# Fitting an antibody to an HPr family protein

The binder covers a surface made of several strands, their adjoining loops and a stretch of helix. That surface belongs to an HPr family phosphocarrier protein from Enterobacteriaceae, and the binder is an antibody Fv. Every structure here is computed, and each change in binding is a model's prediction for that variant's interface, never a measurement.

Target sequence: MPTQISYTQDIILPNEHGLHARPATALVKLIKTFTSEIMISNLNGSGDNVNGRSMMKVVALGVKKGHCMRFTATGEDAQQAIETIAKEIENGLGE

Starting antibody: VH: QVQLQESGPGLVKPSETLSLTCAVSGHPIDSRHLWGWIRQPPGRGLEWIGSIIPGEPSSTNPSLKSRATISVDTSKNQFSLKLNSVTAADTAVYYCARDGGRGFFFEYWGQGTLVTVSS VL: DIQLTQSPSFLSASVGDRVTIICRASQGFYNNLAWYQQKPGKAPKLLIYAVSYLQSGVPSRFSGSGSGTEFTLTISSLQPEDFATYYCQQHYLNLLTFGQGTKVEIK

This is the structural model for those sequences.
Amino acid sequence: MPTQISYTQDIILPNEHGLHARPATALVKLIKTFTSEIMISNLNGSGDNVNGRSMMKVVALGVKKGHCMRFTATGEDAQQAIETIAKEIENGLGE
Amino acid sequence: QVQLQESGPGLVKPSETLSLTCAVSGHPIDSRHLWGWIRQPPGRGLEWIGSIIPGEPSSTNPSLKSRATISVDTSKNQFSLKLNSVTAADTAVYYCARDGGRGFFFEYWGQGTLVTVSS
Amino acid sequence: DIQLTQSPSFLSASVGDRVTIICRASQGFYNNLAWYQQKPGKAPKLLIYAVSYLQSGVPSRFSGSGSGTEFTLTISSLQPEDFATYYCQQHYLNLLTFGQGTKVEIK
Repeated sequence: MPTQISYTQDIILPNEHGLHARPATALVKLIKTFTSEIMISNLNGSGDNVNGRSMMKVVALGVKKGHCMRFTATGEDAQQAIETIAKEIENGLGE
Repeated sequence: QVQLQESGPGLVKPSETLSLTCAVSGHPIDSRHLWGWIRQPPGRGLEWIGSIIPGEPSSTNPSLKSRATISVDTSKNQFSLKLNSVTAADTAVYYCARDGGRGFFFEYWGQGTLVTVSS
Repeated sequence: DIQLTQSPSFLSASVGDRVTIICRASQGFYNNLAWYQQKPGKAPKLLIYAVSYLQSGVPSRFSGSGSGTEFTLTISSLQPEDFATYYCQQHYLNLLTFGQGTKVEIK
């Protein structure tokens, strides 16, 4: 099987109250607009990768202000996905 | 507490392969951290060679991509650099490094080892 | 590819001076820029990560700021131990890039 293109980007969450349900919804909704597989881990937590399309698992990461998330995107739109996600997180995901 | 130390030949002939190993102590090589190689030609600036997160494909500087290979040996707690087809331009101090767990920023560095490419 | 250009490449300053070093990226990205200090014969030392976060153990006279394509390292009151070469570094996707360095020497 040919290796798909994969990009990894570490992104610090700026949100004062962490990645609670409202910004988490914004993030998962954004991820769903891309075709790439997007995995997320909290480097300040367990470090386990979760599917970015799963609202339950994303909230369970327990991401707080200043925590570093590692995003890994695989697929044809992986670069655009990472760039867009990074910009939206920097802007606070609607907060 | 984590310590990194580079080892390998200090002299390599042109057209041969430069091989370096970074021995890691005080912390296991794991997938939570970025493990990297950086070099510095004498009197010049820092140049990123490449990095690896264990279990994922390595990434290398596009200017070196065809020549640089990074590998991990978790049983020995070491990671390695191979640079093929070297020339005098590859003469540099070579550093291994690990991030601090807060992004791709290198917090821990080896002391560096000079590799000279000469006949 | 992202290219990082530092300004100035060299500066001469006195103890107590306010020193400002600029790093310009060829394209904008978010909060993934770091600053390192390097003294001769030594490995680089991380000073600032993610634009403005001070690394543990680094004196508070060091600060970082910036966004988009322009970032600044400031030393509010230069000390004798601060004469060194400073590098910025950016992470963009799977690639890391260093600036060419800024050497700070005593006047």

Residues are numbered sequentially along each chain, without an antibody numbering scheme. Each round is compared with the reference, the best design so far.

## 1. Heavy-chain 31 and light-chain 94

What follows from heavy-chain p.Ser31Asn + light-chain p.Asn94Tyr? The predicted effect is strongly negative, and the starting design remains the reference.

Ser31 hydrogen-bonds through its backbone to target Arg70, while Asn94 bonds to the backbone of target Ser6 and Thr8 and rests against Tyr7. The variant cannot be placed reliably, so its contacts are unknown. A bulky ring may be unable to replace the amide at 94, but neither substitution is tested alone.

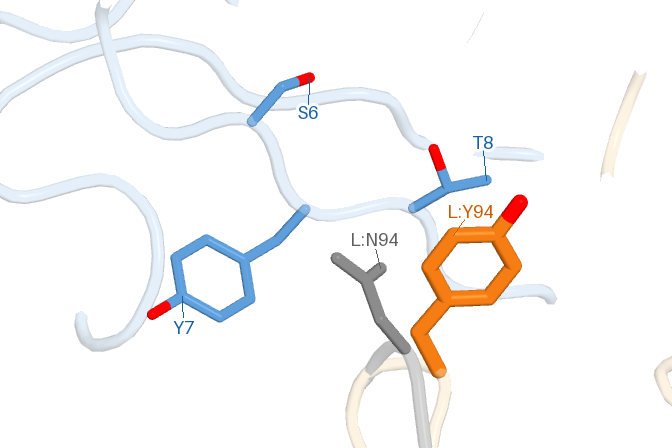
Light-chain p.Asn94Tyr beside target Ser6, Tyr7 and Thr8, with the old side chain gray, the new one orange and target residues blue. Each close-up shows one of several predicted models, with close polar atoms joined by dashes; only those that persist from model to model count as bonds in the text.

## 2. Heavy-chain 34 and light-chain 92

How does heavy-chain p.Leu34Thr + light-chain p.Tyr92Arg fare? It is predicted to be beneficial and becomes the reference.

Leu34 has no lasting contact, whereas threonine's hydroxyl can hydrogen-bond to target Arg70, and Thr34 makes that bond. At 92, a hydrogen bond to target Glu83 becomes a salt bridge, pairing opposite charges on the helix. Heavy-chain Gly101 also gains a backbone bond to target Asn44, though light-chain Asn94 loses its packing against Tyr7. Either substitution could supply the gain.

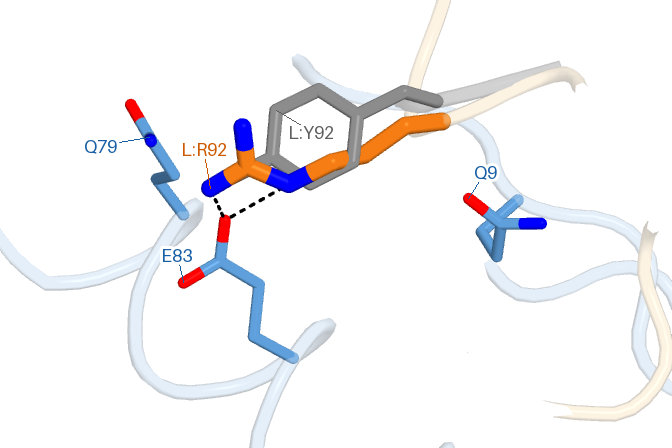
Light-chain p.Tyr92Arg with target Gln9, Gln79 and Glu83.

## 3. Light-chain 29 and 31

What does light-chain p.Phe29Tyr + p.Asn31Lys do? The pair is predicted to be harmful and is dropped.

Phe29 lies against target Gln9, Glu83 and Ala86, but Tyr29 only grazes Lys87 and Glu90. Asn31 hydrogen-bonds to target Glu90; Lys31 still touches it but forms neither those bonds nor a salt bridge. Opposite charges evidently do not guarantee a pairing, and both the lost packing and the lost bonds may matter.

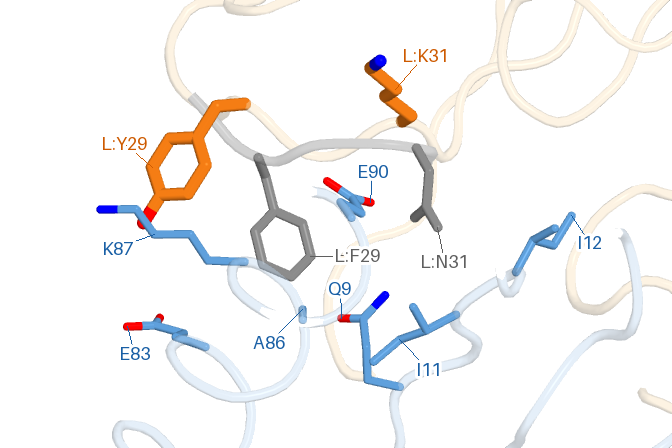
Light-chain p.Phe29Tyr + p.Asn31Lys near target Gln9, Glu83, Ala86, Lys87 and Glu90.

## 4. Heavy-chain 104 and light-chain 30, 51 and 91

Where does heavy-chain p.Phe104Arg + light-chain p.Tyr30Thr + p.Val51Ala + p.His91Thr lead? The predicted effect is positive, and all four substitutions enter the reference.

Phe104 only brushes target Asp10, while Arg104 lies against Thr8, although near the like charge of Arg70. At 30, the smaller threonine trades contact with target Glu90 for Ala86 and Lys87. Position 51 makes no steady contact either way, and Thr91 gives up histidine's hydrogen bond to target Gln9.

Elsewhere, light-chain Asn32 gains a bond to the backbone of target Asp10, and heavy-chain Gly101 loses its bond to Asn44. Smaller side chains may let the light chain settle better, but no single substitution can take the credit.

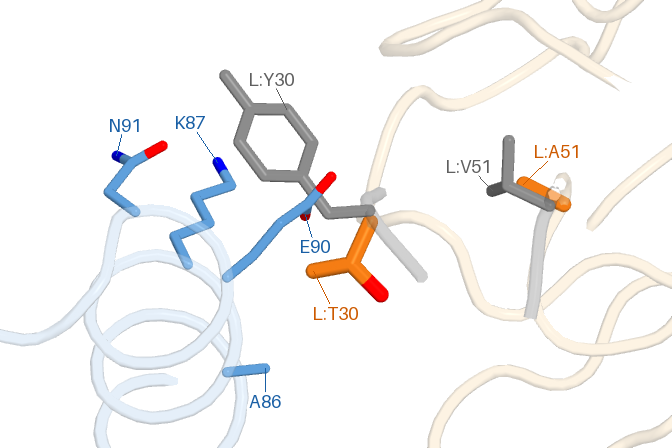
Light-chain p.Tyr30Thr + p.Val51Ala with target Ala86, Lys87, Glu90 and Asn91.

## 5. Heavy-chain 32

What happens with heavy-chain p.Arg32Trp? It is predicted to be severely deleterious, so arginine stays.

Arg32, in CDR-H1, hydrogen-bonds to the backbone of target Leu43, Gly45 and Ser46. Tryptophan covers the same loop and Gly47 without those bonds, and heavy-chain Ile53 loses contact with target Arg70. The loop seems to need arginine's spread of hydrogen-bond donors more than a broad aromatic face.

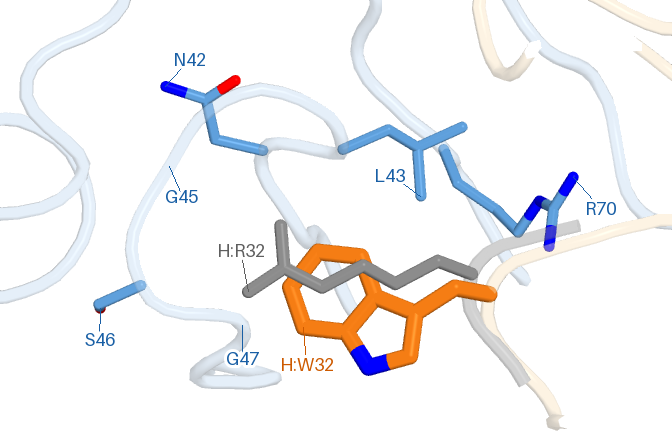
Heavy-chain p.Arg32Trp at the target loop containing Leu43, Gly45, Ser46 and Gly47.

## 6. Heavy-chain 104 and light-chain 30

How does the design respond to heavy-chain p.Arg104Tyr + light-chain p.Thr30Tyr? A large negative effect is predicted, and the reference stands.

Position 104 shifts from target Thr8 to Asp10. Tyr30 reaches target Ile11, Ala86 and Glu90 and bonds to the backbone of Ile12, while light-chain Asn32 loses its bond to Asp10. The added contacts do not explain the decline. The result agrees with round 4, where removing rings from these positions accompanies a gain, but again their effects cannot be separated.

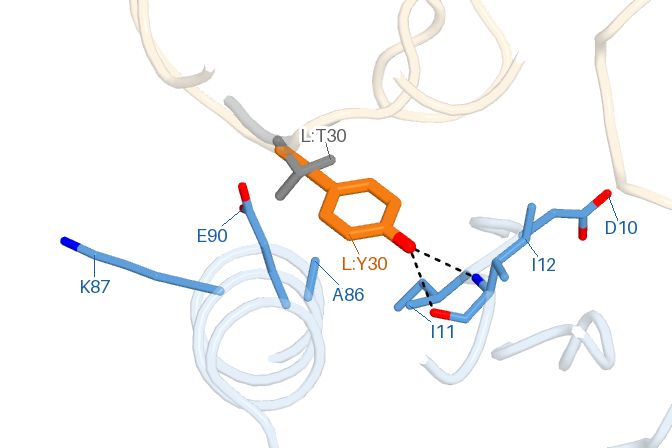
Light-chain p.Thr30Tyr with target Ile11, Ile12, Ala86 and Glu90.

## 7. Light-chain 30 and 53

What comes of light-chain p.Thr30Glu + p.Tyr53Leu? This pair is predicted to be very harmful and is discarded.

Position 30 leaves target Ala86 and Lys87 for Glu90, setting one acid beside another. Leu53, in CDR-L2, loses the tyrosine's contact with hydrophobic target Ile12, and the bond from light-chain Asn32 to Asp10 disappears. Charge repulsion and lost nonpolar packing are both plausible causes.

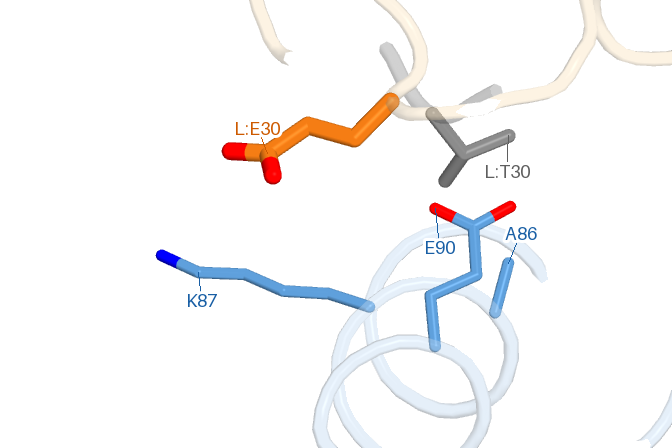
Light-chain p.Thr30Glu beside target Ala86, Lys87 and Glu90.

## 8. Heavy-chain 31 and 101

What is the effect of heavy-chain p.Ser31Asp + p.Gly101Leu? It is predicted to be neutral, leaving the reference unchanged.

Asp31 loses serine's backbone bond to target Arg70 and makes no salt bridge in return, though heavy-chain Arg32 picks up a backbone bond there. Leu101 rests against target Leu43, which glycine only skims. Meanwhile, heavy-chain Ile53 loses Arg70 and heavy-chain Arg102 loses its bond to Gly66. Gains and losses may cancel.

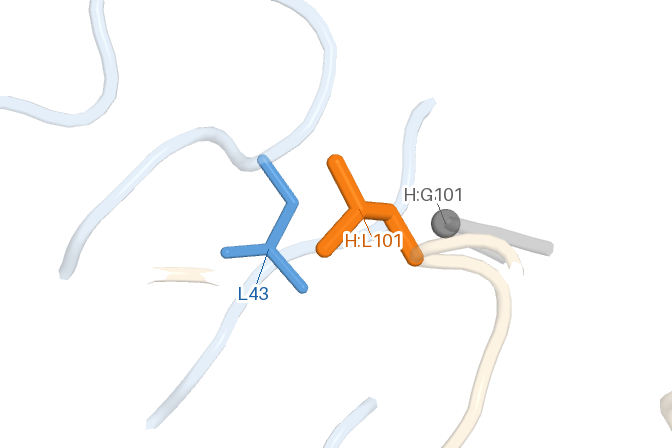
Heavy-chain p.Gly101Leu next to target Leu43.

## 9. Light-chain 92 and 93

How does light-chain p.Arg92Lys + p.Leu93Pro turn out? The predicted effect is negative, and neither substitution is kept.

Lys92 preserves the salt bridge to target Glu83. Leu93 nestles against target Tyr7, Gln79 and Ile82 and bonds through its backbone to Gln9. Proline, which has no backbone NH, keeps some of the packing but loses that bond.

Light-chain Thr91 gains bonds to Gln9, but light-chain Phe29 loses Gln9 and Glu83, and light-chain Asn32 loses its bond to Asp10. Proline is the likelier cause, although lysine is not cleared.

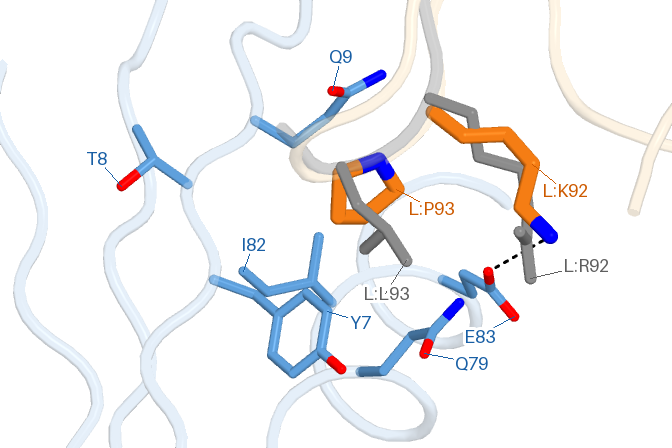
Light-chain p.Arg92Lys + p.Leu93Pro with target Tyr7, Gln9, Gln79, Ile82 and Glu83.

## 10. Light-chain 92

What does light-chain p.Arg92Ser do on its own? It is predicted to be deleterious, and the reference keeps arginine.

Short, uncharged serine loses the salt bridge to target Glu83 and makes only glancing contact with Gln9. Heavy-chain Ile53 also loses target Arg70, and the easing of the like-charge approach between heavy-chain Arg104 and Arg70 does not compensate. This single substitution supports a long, positive side chain at 92.

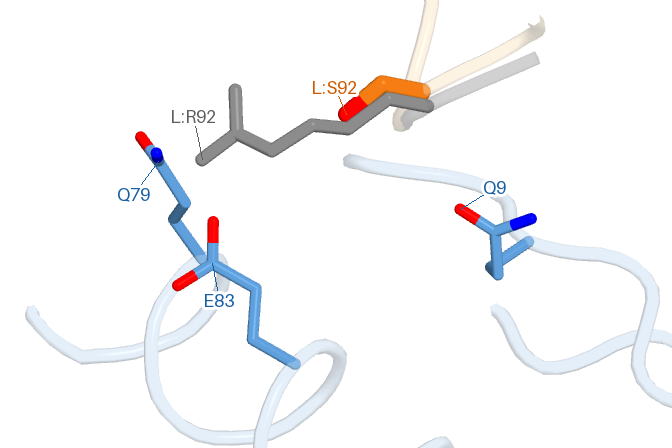
Light-chain p.Arg92Ser with target Gln9, Gln79 and Glu83.

## 11. Light-chain 29

Where does light-chain p.Phe29Leu leave the design? The prediction is that it is harmful, so phenylalanine remains.

Leucine holds none of the ring's contacts with target Gln9, Glu83 and Ala86. Light-chain Asn31 and Asn32 lose backbone-mediated bonds to target Glu90 and Asp10, respectively, while light-chain Thr91 gains one to Gln9. Since tyrosine also leaves this site in round 3, it appears to suit phenylalanine's particular shape.

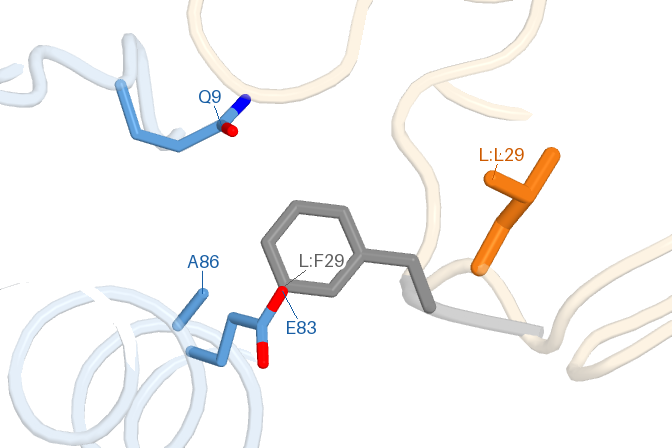
Light-chain p.Phe29Leu with target Gln9, Glu83 and Ala86.

## 12. Heavy-chain 102 and light-chain 32

What results from heavy-chain p.Arg102Asp + light-chain p.Asn32Lys? The predicted effect is sharply negative, and the reference holds.

In the reference, Arg102 bonds to the backbone of target Gly66, and Asn32 to that of Asp10. Aspartate cannot donate hydrogen bonds as arginine does, and lysine may be too long for asparagine's place. No dependable arrangement emerges for this complex, so both explanations remain conjecture.

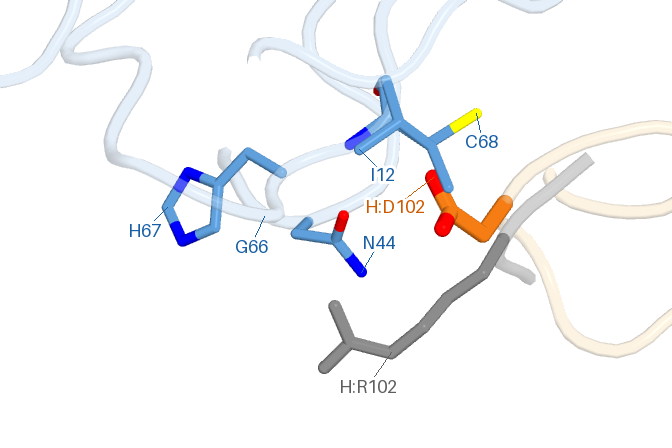
Heavy-chain p.Arg102Asp, laid onto the earlier design's pose, near target Asn44, Gly66, His67 and Cys68.

## 13. Heavy-chain 105

What does heavy-chain p.Phe105Tyr bring? It is predicted to be helpful and joins the reference.

Neither ring makes steady contact with the target. Nearby in CDR-H3, however, Gly101 regains its backbone bond to target Asn44, and Arg104 bonds to the backbone of Thr8 and no longer sits close to Arg70. The added hydroxyl may act indirectly, by adjusting how the loop sits.

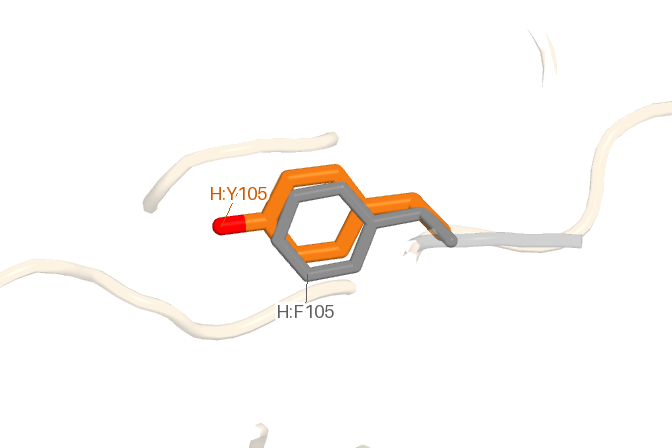
Heavy-chain p.Phe105Tyr, with no target residue close enough to be drawn.

## 14. Heavy-chain 30

What about heavy-chain p.Asp30Asn? It is predicted to be harmless but offers no gain, so it is not adopted.

Neither side chain engages the target steadily, which probably explains why removing this charge matters so little.

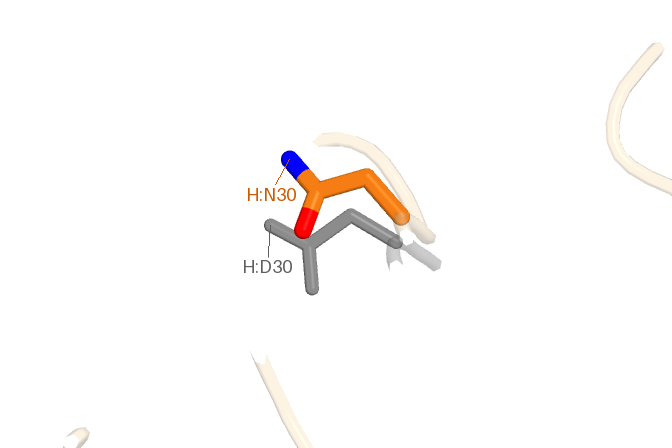
Heavy-chain p.Asp30Asn, with no target residue near enough to show.

## 15. Heavy-chain 56

How does heavy-chain p.Glu56Gln compare? The substitution is predicted to be neutral, and the reference stays.

Both side chains only brush target Thr8, so the charge seems dispensable. Light-chain Thr91 gains a backbone bond to target Gln9, while light-chain Phe29 loses its packing. Why that loss is tolerated here is unclear, and it cautions against explaining an outcome by one contact.

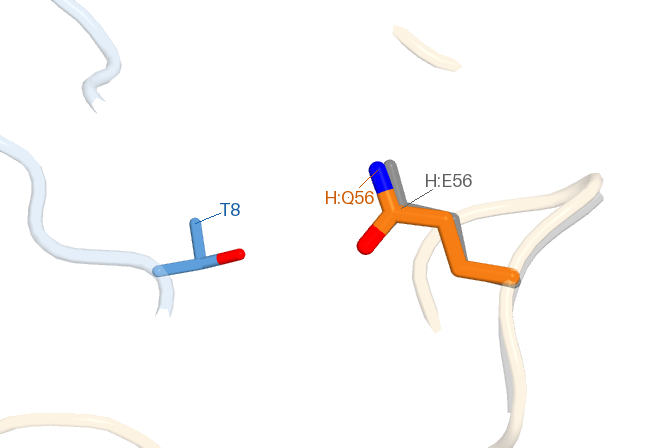
Heavy-chain p.Glu56Gln beside target Thr8.

## What this target wants

The best design comes from round 13. It carries heavy-chain p.Leu34Thr + p.Phe104Arg + p.Phe105Tyr and light-chain p.Tyr30Thr + p.Val51Ala + p.His91Thr + p.Tyr92Arg. Its interface is modelled with confidence, and its predicted binding is far better than the starting design's.

Final antibody: VH: QVQLQESGPGLVKPSETLSLTCAVSGHPIDSRHTWGWIRQPPGRGLEWIGSIIPGEPSSTNPSLKSRATISVDTSKNQFSLKLNSVTAADTAVYYCARDGGRGRYFEYWGQGTLVTVSS VL: DIQLTQSPSFLSASVGDRVTIICRASQGFTNNLAWYQQKPGKAPKLLIYAASYLQSGVPSRFSGSGSGTEFTLTISSLQPEDFATYYCQQTRLNLLTFGQGTKVEIK

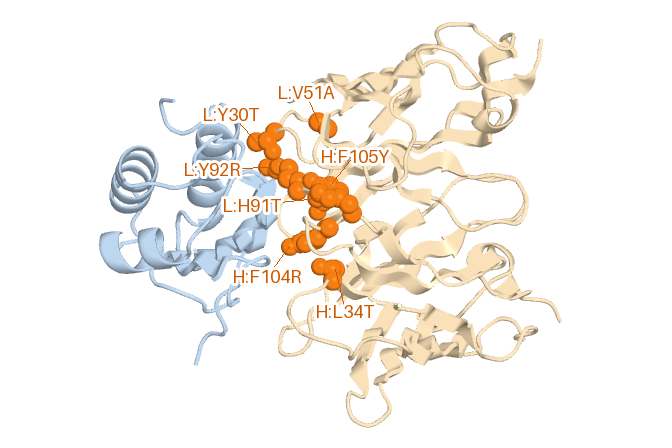
The whole final complex, with the target pale blue, the binder pale orange and side chains that differ from the start as orange spheres.

On the heavy chain, the predictions favor hydrogen bonds to the target's backbone: Arg32 at the Leu43 to Ser46 loop and, less directly tested, Arg102 at Gly66 and Arg104 at Thr8. They also favor tyrosine at 105, just behind the contact surface.

On the light chain, they favor positive Arg92 opposite target Glu83 and phenylalanine at 29, between strand and helix. Combined substitutions give more tentative support to small Thr30 against Ala86 and Lys87, Asn31 at Glu90, Tyr53 over Ile12, Leu93 against Tyr7 and Ile82, and Asn94 along the backbone of Ser6 and Thr8.

The predictions argue against trading backbone hydrogen bonds for bulk, as at heavy-chain 32, and against shortening light-chain 29 or 92. With less certainty, they also disfavor an acid beside target Glu90, proline at light-chain 93, and rings at both heavy-chain 104 and light-chain 30.